The starting design is a 94-residue minibinder that lies along an exposed strand of ElfD, a probable fimbrial chaperone from Escherichia coli O157:H7. Nothing here has been assayed: the structures and all effects on binding are a model's predictions.

Target sequence: AGKGGVGLAATRLVYSEGEEQISLGVRNTSPDVPYLIQSWVMTPDNKKSADFIITPPLFVLNPANENLLRIMYIGAPLAKDRETLFFTSVRAVPSTTKREEGNTLKIATQSVIKLFWRPKGLAYPLGEAPAKLRCTSSADMVTVSNPTPYFITLTDLKIGGKLVKNQMISPFDKYQFSLPKGAKNSSVTYRTINDYGAETPQLNCKS

Starting binder: MEITLDFDGIPFIPTEKEKRELPKNIEKIMKKAKKNISSGLDLEFETYIDGKQVKEIWRSKKDGEVYFILKGEKKAIKITKKDGLIIEIVVKVI

This is the structural model for those sequences.
Amino acid sequence: AGKGGVGLAATRLVYSEGEEQISLGVRNTSPDVPYLIQSWVMTPDNKKSADFIITPPLFVLNPANENLLRIMYIGAPLAKDRETLFFTSVRAVPSTTKREEGNTLKIATQSVIKLFWRPKGLAYPLGEAPAKLRCTSSADMVTVSNPTPYFITLTDLKIGGKLVKNQMISPFDKYQFSLPKGAKNSSVTYRTINDYGAETPQLNCKS
Amino acid sequence: MEITLDFDGIPFIPTEKEKRELPKNIEKIMKKAKKNISSGLDLEFETYIDGKQVKEIWRSKKDGEVYFILKGEKKAIKITKKDGLIIEIVVKVI
């Protein structure tokens, strides 16, 4: 509604093992600017993945229109005990069919959202994972451990009552935070992000 | 699309007074990106000119021209060309 530009219908994607494909909506809310849309999947080291196909990989998205990207995994089997992380990139370049003026600069936007490849048969669903995080402290550090097979993004993260920058923790991994200045103690509260991009209820981190 | 950038001008180390905020159109794009994403999640931004990551970009009050500093560099470079130049804003959703 009156935004003007290219938007995605999701803030992250889950590709479940066994799915033939998944979809991502792309909408042009501009009243008068068409965009050239280019889409691809990246690995965490910022290289294009040859194991995914997106169709259409390149197209023009006219004003007020939307289209549906279809994303298919075509690679070798991935880990069966945990999620594997990718990123979906969607680039929107303003398309002009008219003459260009002088030394004008074009600005393109690339939107990058997480793409989680999720195997079948994990012991519990994602909804149970946030409560399984564990926290320990030592000296001037707090360690948050993720003993789950899921990537967990921490939001509204507070250590000793002080807000700390968001952080994603990989499956079966941990992350160390410095104790913030002025922190009352080393207690940790947090929320997480579910598959729909929504924050989950606040939790107190257990030892 | 490949773009060859042609930079001229004398590189210099800008003072804080010589810099200003991002050009308004880039700020508008960042605000639109937040609105186009259906969540209130934090966003991270990276800026590129011709595939090279930019640390800073601004419009000089002295000459009205646009300058940038590449990531890892200290000296500013003036943008003097023009047609076909694309600034890319990469918006990463957490």

The binder's fourth strand, Ile87 to Val93, pairs backbone to backbone with target residues Lys106 to Val112, and its Glu88 forms a salt bridge with target Arg91. From the binder's first helix, Asn25 and Ile29 cover target Ile107, while binder Leu41 rests against target Thr11 and Ile193. Each trial makes substitutions in the reference, the best binder so far, and they carry forward only if the variant replaces it.

Trial 1 makes I3S, F7I and D83A, all in loops. Only Asp83 reaches the target, grazing its Gly102. With these substitutions, the binder's predicted hold tightens, and the variant becomes the reference. None of the new residues makes a steady contact, although binder Lys81 now meets target Asn103. The contacts do not explain the gain.

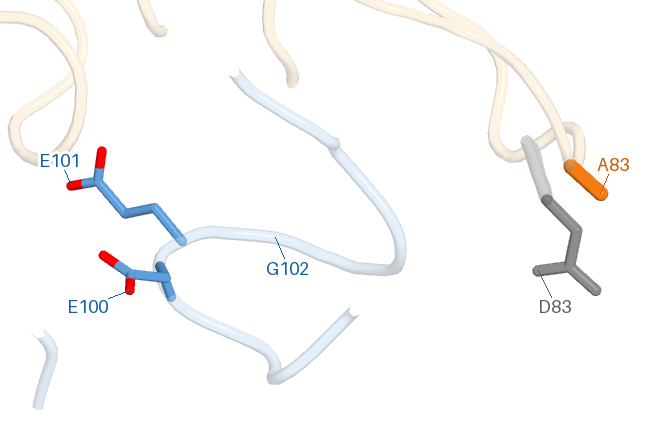
D83A near target Glu100, Glu101 and Gly102, with the old side chain in gray, the new one in orange and target residues in blue. Dashes in these pictures mark polar contacts in a single prediction; the text follows the consensus of the predictions, so the two can differ.

Trial 2 combines R59N, K81T and I89N. Arg59, on the second strand, touches target Glu101, Lys81 touches target Asn103, and Ile89 pairs with target Ala108 and Gln110. With these applied, modelled binding is greatly reduced. Asn89 keeps the backbone pairing and Thr81 reaches target Leu105, but the helix leaves target Ile107. A polar side chain at 89 may suit this nonpolar neighbourhood poorly, though its effect is not isolated.

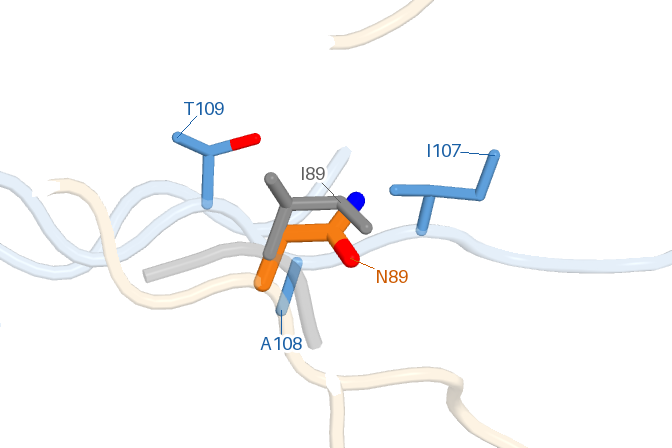
I89N beside target Ile107, Ala108 and Thr109.

Trial 3 makes N25I, I87L and I94N. Asn25 lies against target Ile107, Ile87 against target Leu105, and the terminal Ile94 against target Asn166 and Ile193. Predicted binding strength is lower than for the reference. The binder shifts: Leu87 reaches target Ile107 while Ile25 only brushes it and Ile29 loses it, and Asn94 hydrogen-bonds to target Lys114. Poorer seating of the helix may be the cost.

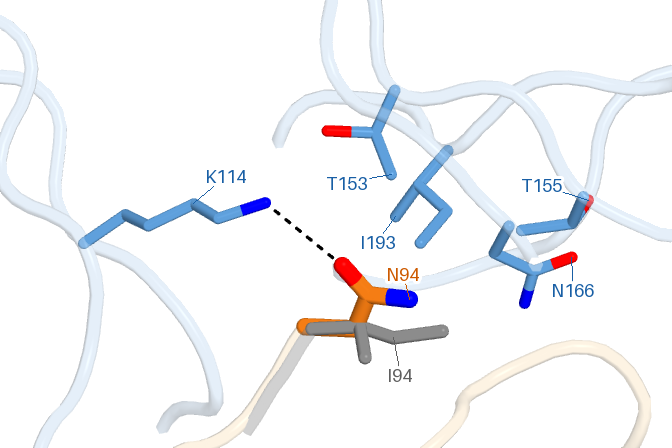
I94N among target Lys114, Thr153, Thr155, Asn166 and Ile193.

Trial 4 brings G9P, N25K and E88F. Gly9 has no steady contact, Asn25 covers target Ile107, and Glu88 bonds to target Arg91 and Gln110. The prediction is weakened binding relative to the reference. Lys25 gains a salt bridge with target Glu100, while Phe88 leans on target Arg91 without pairing with its charge. Binder Lys28 also nears the like-charged target Lys3. The new contacts apparently fail to compensate, but no single cause stands out.

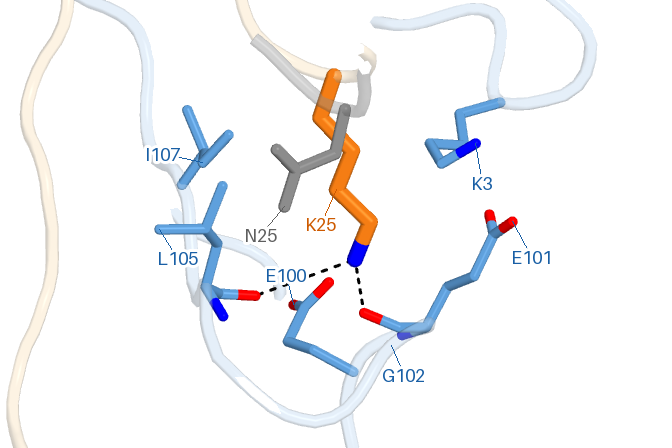
N25K with target Lys3, Glu100, Glu101, Leu105 and Ile107.

Trial 5 pairs L85Q with I87V where the fourth strand begins. Leu85 skims target Leu105 and Lys106, and Ile87 sits against that same leucine. The pair is expected to leave the binder holding less tightly. Val87 keeps the backbone hydrogen bonds but no longer reaches target Leu105, and Gln85 only brushes target Lys106. A shorter side chain and a more polar one probably cover the leucine less well.

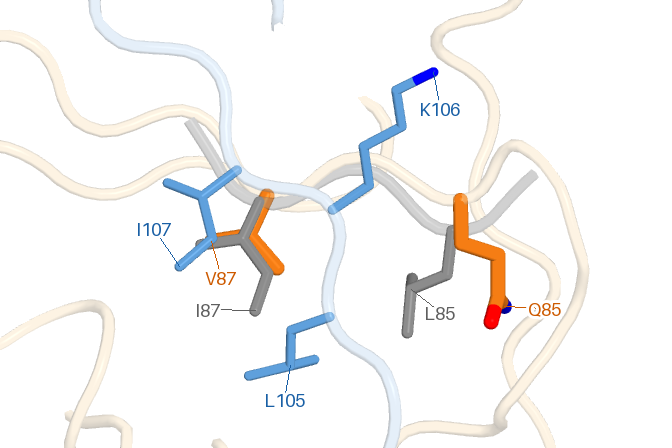
I87V and L85Q beside target Leu105, Lys106 and Ile107.

Trial 6 makes K24W, V93L and I94L. Lys24, on the helix, contacts target Glu101, Val93 sits against target Thr11 and Ile113, and Ile94 against target Asn166 and Ile193. Of the two designs, the reference is by far the better predicted binder. The leucines keep most of the old contacts, but Trp24 finds no partner, the pose moves and the helix leaves target Ile107. Losing a lysine beside an acidic target residue may contribute.

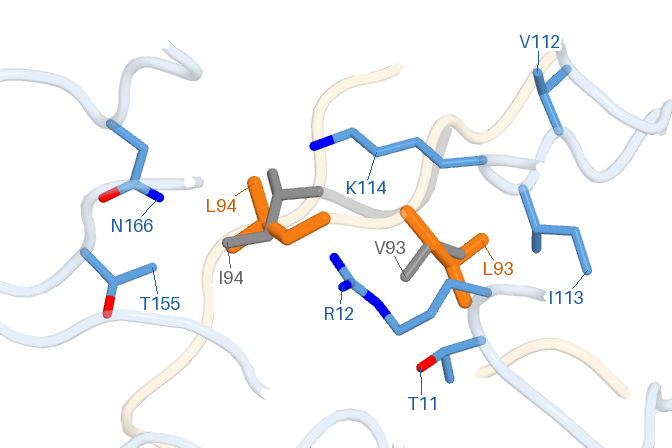
I94L and V93L near target Thr11, Arg12, Ile113 and Asn166.

Trial 7 removes two loop charges with E2A and D42S. Glu2 has no steady contact, and Asp42 just reaches target Asn166. With both applied, predicted binding is roughly maintained, so the reference stays. Ser42 hydrogen-bonds to target Asn166, but an exposed bond like this largely replaces one with water and may be worth little.

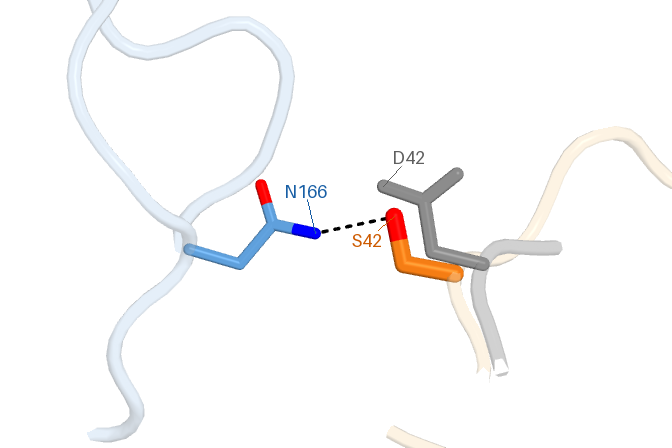
D42S next to target Asn166.

Trial 8 makes K24Y and S39L. Lys24 rests on target Glu101 and hydrogen-bonds to it through the backbone, and the loop residue Ser39 grazes target Thr11. Computed binding strength is far lower than for the reference. Neither new residue holds a contact, and binder Asn25 slips off target Ile107. Both aromatic replacements of Lys24 accompany large losses, which suggests that the lysine helps position the helix, although neither comes alone.

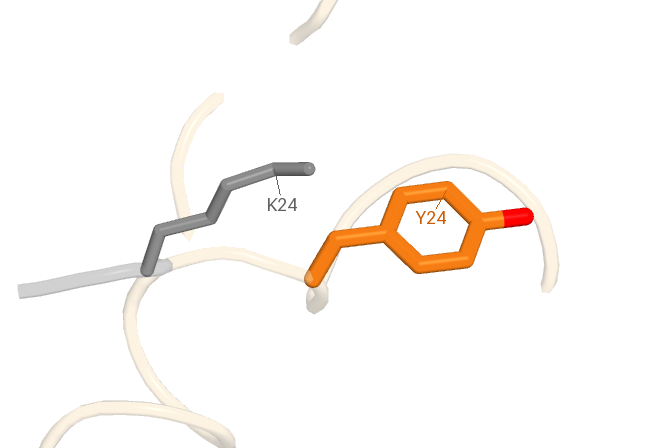
K24Y, with the old binder laid onto the new pose and no target residue close enough to draw.

Trial 9 combines P23R, E44N and V91I. Pro23, just before the helix, lightly touches target Glu101, Glu44 on the first strand skims target Lys165, and Val91 pairs with target Gln110 and Val112. The model calls binding much weaker than the reference's. Ile91 keeps the pairing, but Arg23 and Asn44 lack steady contacts, and the binder shifts its helix off target Ile107. The rigid proline may help set the helix in place, though any of the three could be responsible.

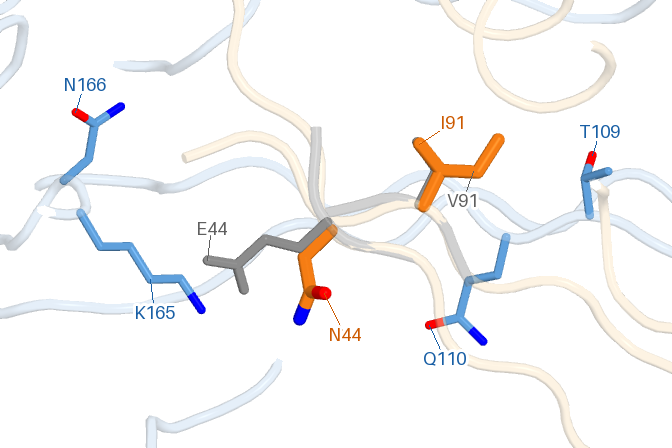
V91I and E44N with target Thr109, Gln110, Lys165 and Asn166.

Trial 10 takes N25I and I87L by themselves, replacing residues that touch target Ile107 and Leu105 respectively. They are predicted to leave the binder less tightly bound. Leu87 again reaches target Ile107, while Ile25 has no steady contact and Ile29 pulls away as the pose shifts. The loss seen in trial 3 therefore does not require I94N.

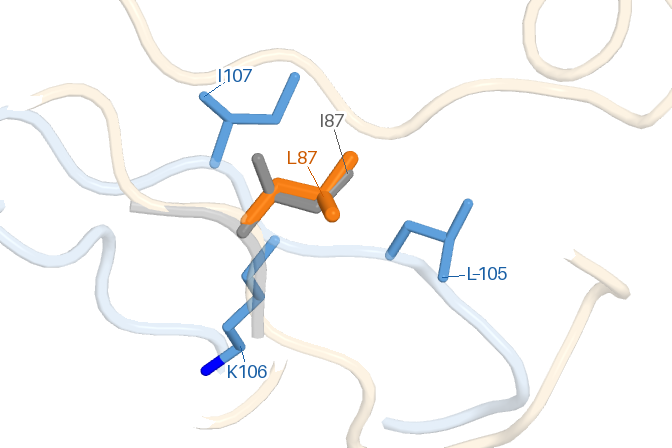
I87L beside target Leu105, Lys106 and Ile107.

Trial 11 makes N36S and V91Q. In the reference, the helix residue Asn36 hydrogen-bonds to target Thr29, and Val91 pairs with target Gln110 and Val112. Neither variant nor reference is clearly the better predicted binder. Ser36 drops its hydrogen bond, and Gln91 keeps the pairing. Position 91 works through its backbone, which may be why glutamine is tolerated.

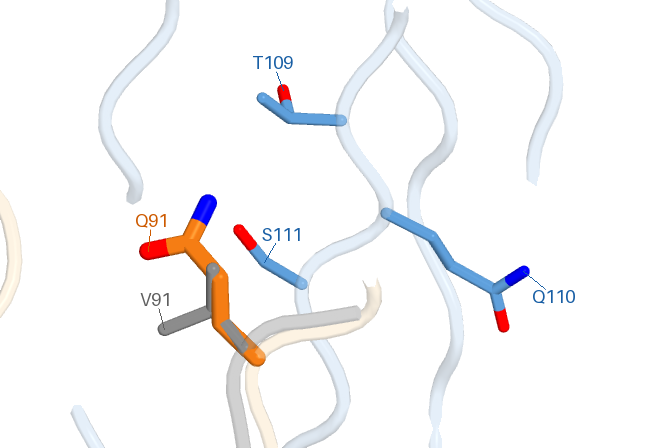
V91Q alongside target Thr109, Gln110 and Ser111.

Trial 12 joins L41T to E88F. Leu41 lies against target Thr11 and Ile193, and Glu88 bonds to target Arg91 and Gln110. With these substitutions, the modelled hold is about unchanged. Thr41 retains only target Ile193, and Phe88 lies against target Arg91 and Ala108. The ring may make up for the lost salt bridge, which points toward N25K or G9P as the burden in trial 4.

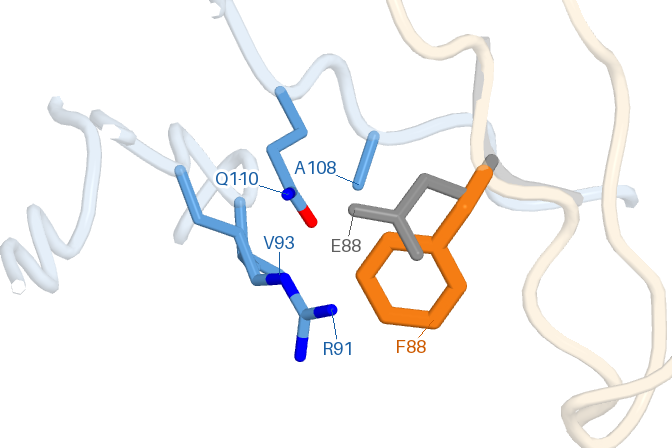
E88F among target Arg91, Val93, Ala108 and Gln110.

Trial 13 alters the helix with N25H and N36G, whose original residues contact target Ile107 and Thr29 respectively. With both applied, expected binding is sharply reduced. His25 touches target Thr104 and Ile107, and Gly36 has no steady partner. Glycine may destabilize the helix, and Asn25 may be hard to replace, but the local contacts do not account for so large a drop.

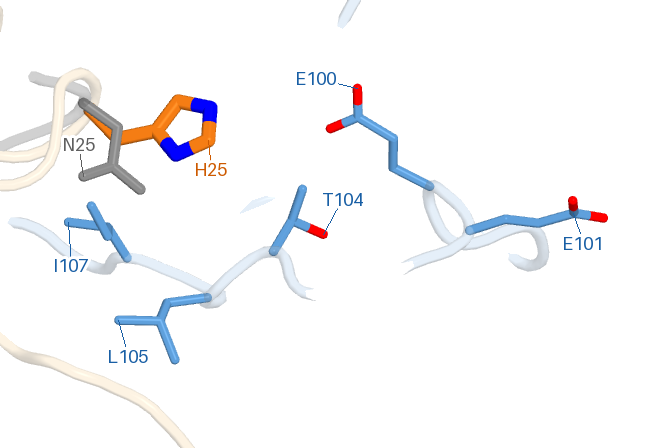
N25H near target Glu100, Glu101, Thr104, Leu105 and Ile107.

Trial 14 makes T47I and I87L. Thr47, on the first strand, has no steady target contact, and Ile87 touches target Leu105. Predicted binding strength is about level with the reference. Ile47 stays out of the interface, and Leu87 turns to target Ile107 as Asn25 leaves it, perhaps an even exchange. This makes N25I the likelier liability in trials 3 and 10.

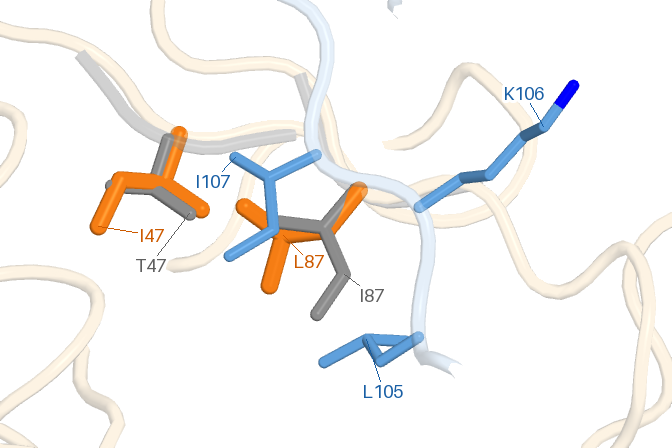
I87L and T47I, with target Leu105, Lys106 and Ile107.

Trial 15 combines M30I, N36E and V90T. On the helix, Met30 has no steady contact and Asn36 bonds to target Thr29, while Val90 brushes target Gln110 and Val112. The computed verdict is weaker binding than the reference's. Glu36 hardly reaches target Thr29, and Thr90 settles against target Gln110, which loses its hydrogen bond to binder Glu88. Both bonds are lost harmlessly in earlier trials, so the cause is unclear.

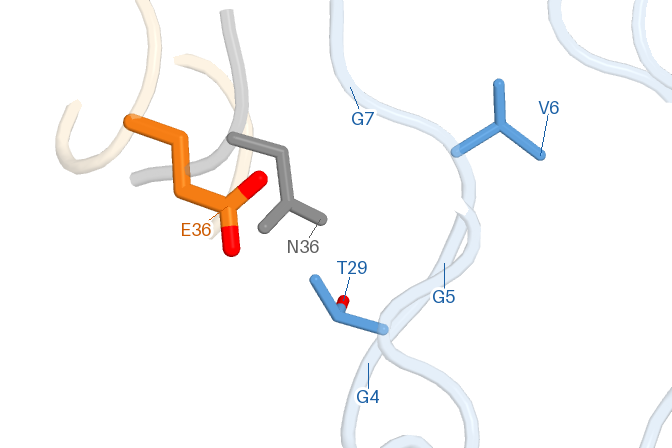
N36E near target Gly4, Gly5, Val6, Gly7 and Thr29.

Trial 16 makes L41E, R59Y and V93D. Leu41 and Val93 both touch target Thr11, along with target Ile193 and Ile113 respectively, and Arg59 meets target Glu101. In the model, the set leaves the binder holding less tightly. Asp93 forms a salt bridge with target Arg12 but loses its strand pairing, Glu41 only grazes target Asn166, Tyr59 has no partner, and the pose shifts. Carboxylates are costly to strip of water and probably suit this largely nonpolar patch badly.

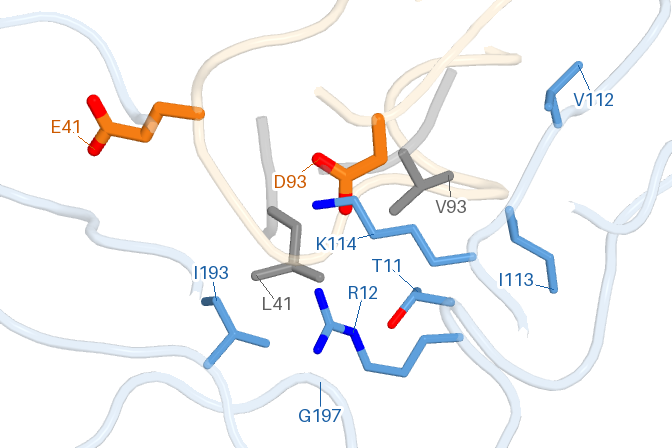
V93D and L41E with target Thr11, Arg12, Val112, Ile113 and Ile193.

Trial 17 pairs S39P with I94N. Ser39 skims target Thr11, and Ile94 touches target Asn166 and Ile193 while its backbone bonds to target Arg12. Of the two designs, the better predicted binder is the variant, which becomes the reference. Pro39 only brushes target Glu199, and Asn94 target Arg12 and Lys114, but binder Gly40 and Asp42 now engage target Asn166. Proline may stiffen that loop while the change at 94 makes room for it, though neither is tested alone.

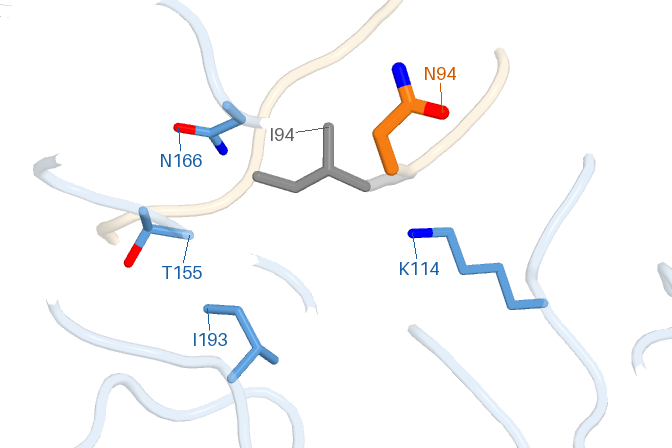
I94N with target Lys114, Thr155, Asn166 and Ile193.

Trial 18 makes K81L and I87L. In the new reference, the loop residue Lys81 just reaches target Thr104, and Ile87 rests on target Leu105. With the pair, the predicted hold tightens slightly, and both substitutions carry forward. Leu81 covers target Leu105, Leu87 spans target Leu105 and Ile107, and binder Ile89 also meets that isoleucine as Asn25 leaves it. Fuller burial of these two nonpolar target residues plausibly explains the small gain.

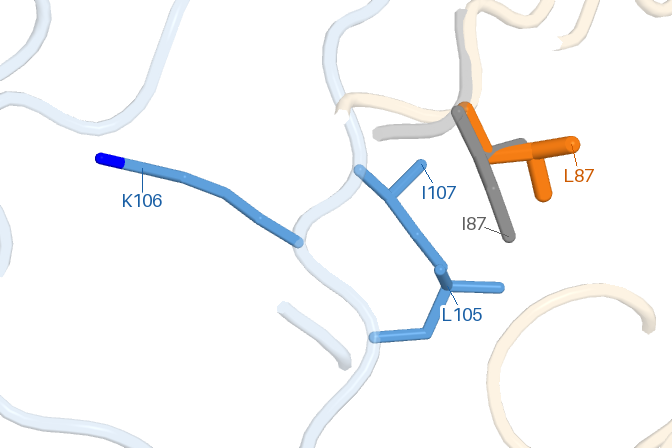
I87L next to target Leu105, Lys106 and Ile107.

Trial 19 combines E44Y, I89L and V93Y. Glu44 now forms a salt bridge with target Lys165, Ile89 touches target Ile107, and Val93 sits against target Thr11 and Ile113. With these applied, modelled binding is about maintained, and the reference stays. Tyr44 gives up the salt bridge, Leu89 keeps only its backbone bonds, and Tyr93 preserves the valine's contacts. The intact strand pairing may be why little changes.

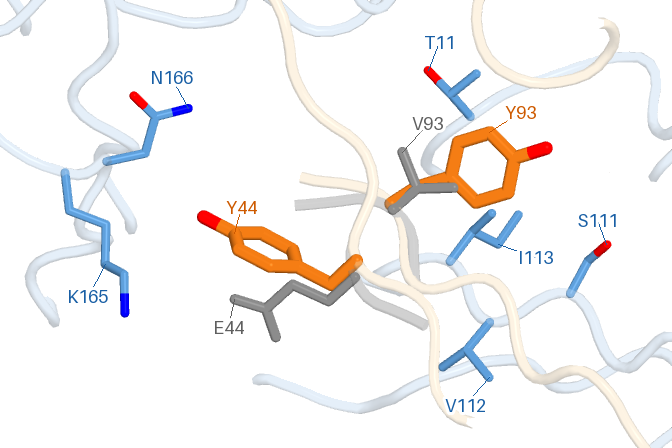
V93Y and E44Y near target Thr11, Val112, Ile113, Lys165 and Asn166.

The best design overall is the variant from trial 18. It carries I3S, F7I, S39P, K81L, D83A, I87L and I94N, is predicted to bind far better than the start, and has a confidently modelled interface.

Final binder: MESTLDIDGIPFIPTEKEKRELPKNIEKIMKKAKKNISPGLDLEFETYIDGKQVKEIWRSKKDGEVYFILKGEKKAIKITLKAGLILEIVVKVN

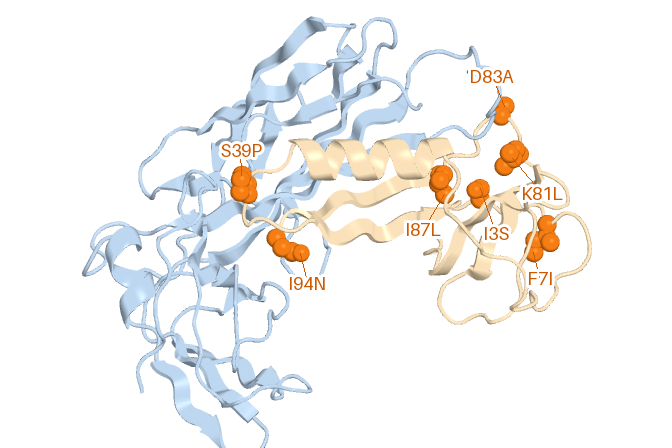
The whole final complex, with the target in pale blue, the binder in pale orange and the side chains that differ from the start as orange spheres.

The predictions favor a binder whose positions 87, 89, 91 and 93 pair through the backbone with target Lys106 to Val112, with nonpolar side chains covering the surface alongside. Leucines at binder 81 and 87 and isoleucines at 29 and 89 enclose target Leu105 and Ile107, while binder Leu41 and Val93 cover target Thr11, Ile113 and Ile193. Binder Pro39 and Asn94 are favored as a pair, with the loop after the proline lying against target Asn166. The salt bridges from binder Glu88 and Glu44 appear replaceable, and glutamine at 91 and tyrosine at 93 are tolerated in the combinations tried.

Because every trial changes several residues, what to avoid is an inference. On the binder, the predictions disfavor aromatic replacements for Lys24, isoleucine, lysine or histidine in place of Asn25, a shorter side chain at 87, asparagine at 89, and acidic residues at 41 and 93. Many weaker variants keep the strand pairing, so the predictions favor keeping the helix seated against target Ile107 as well.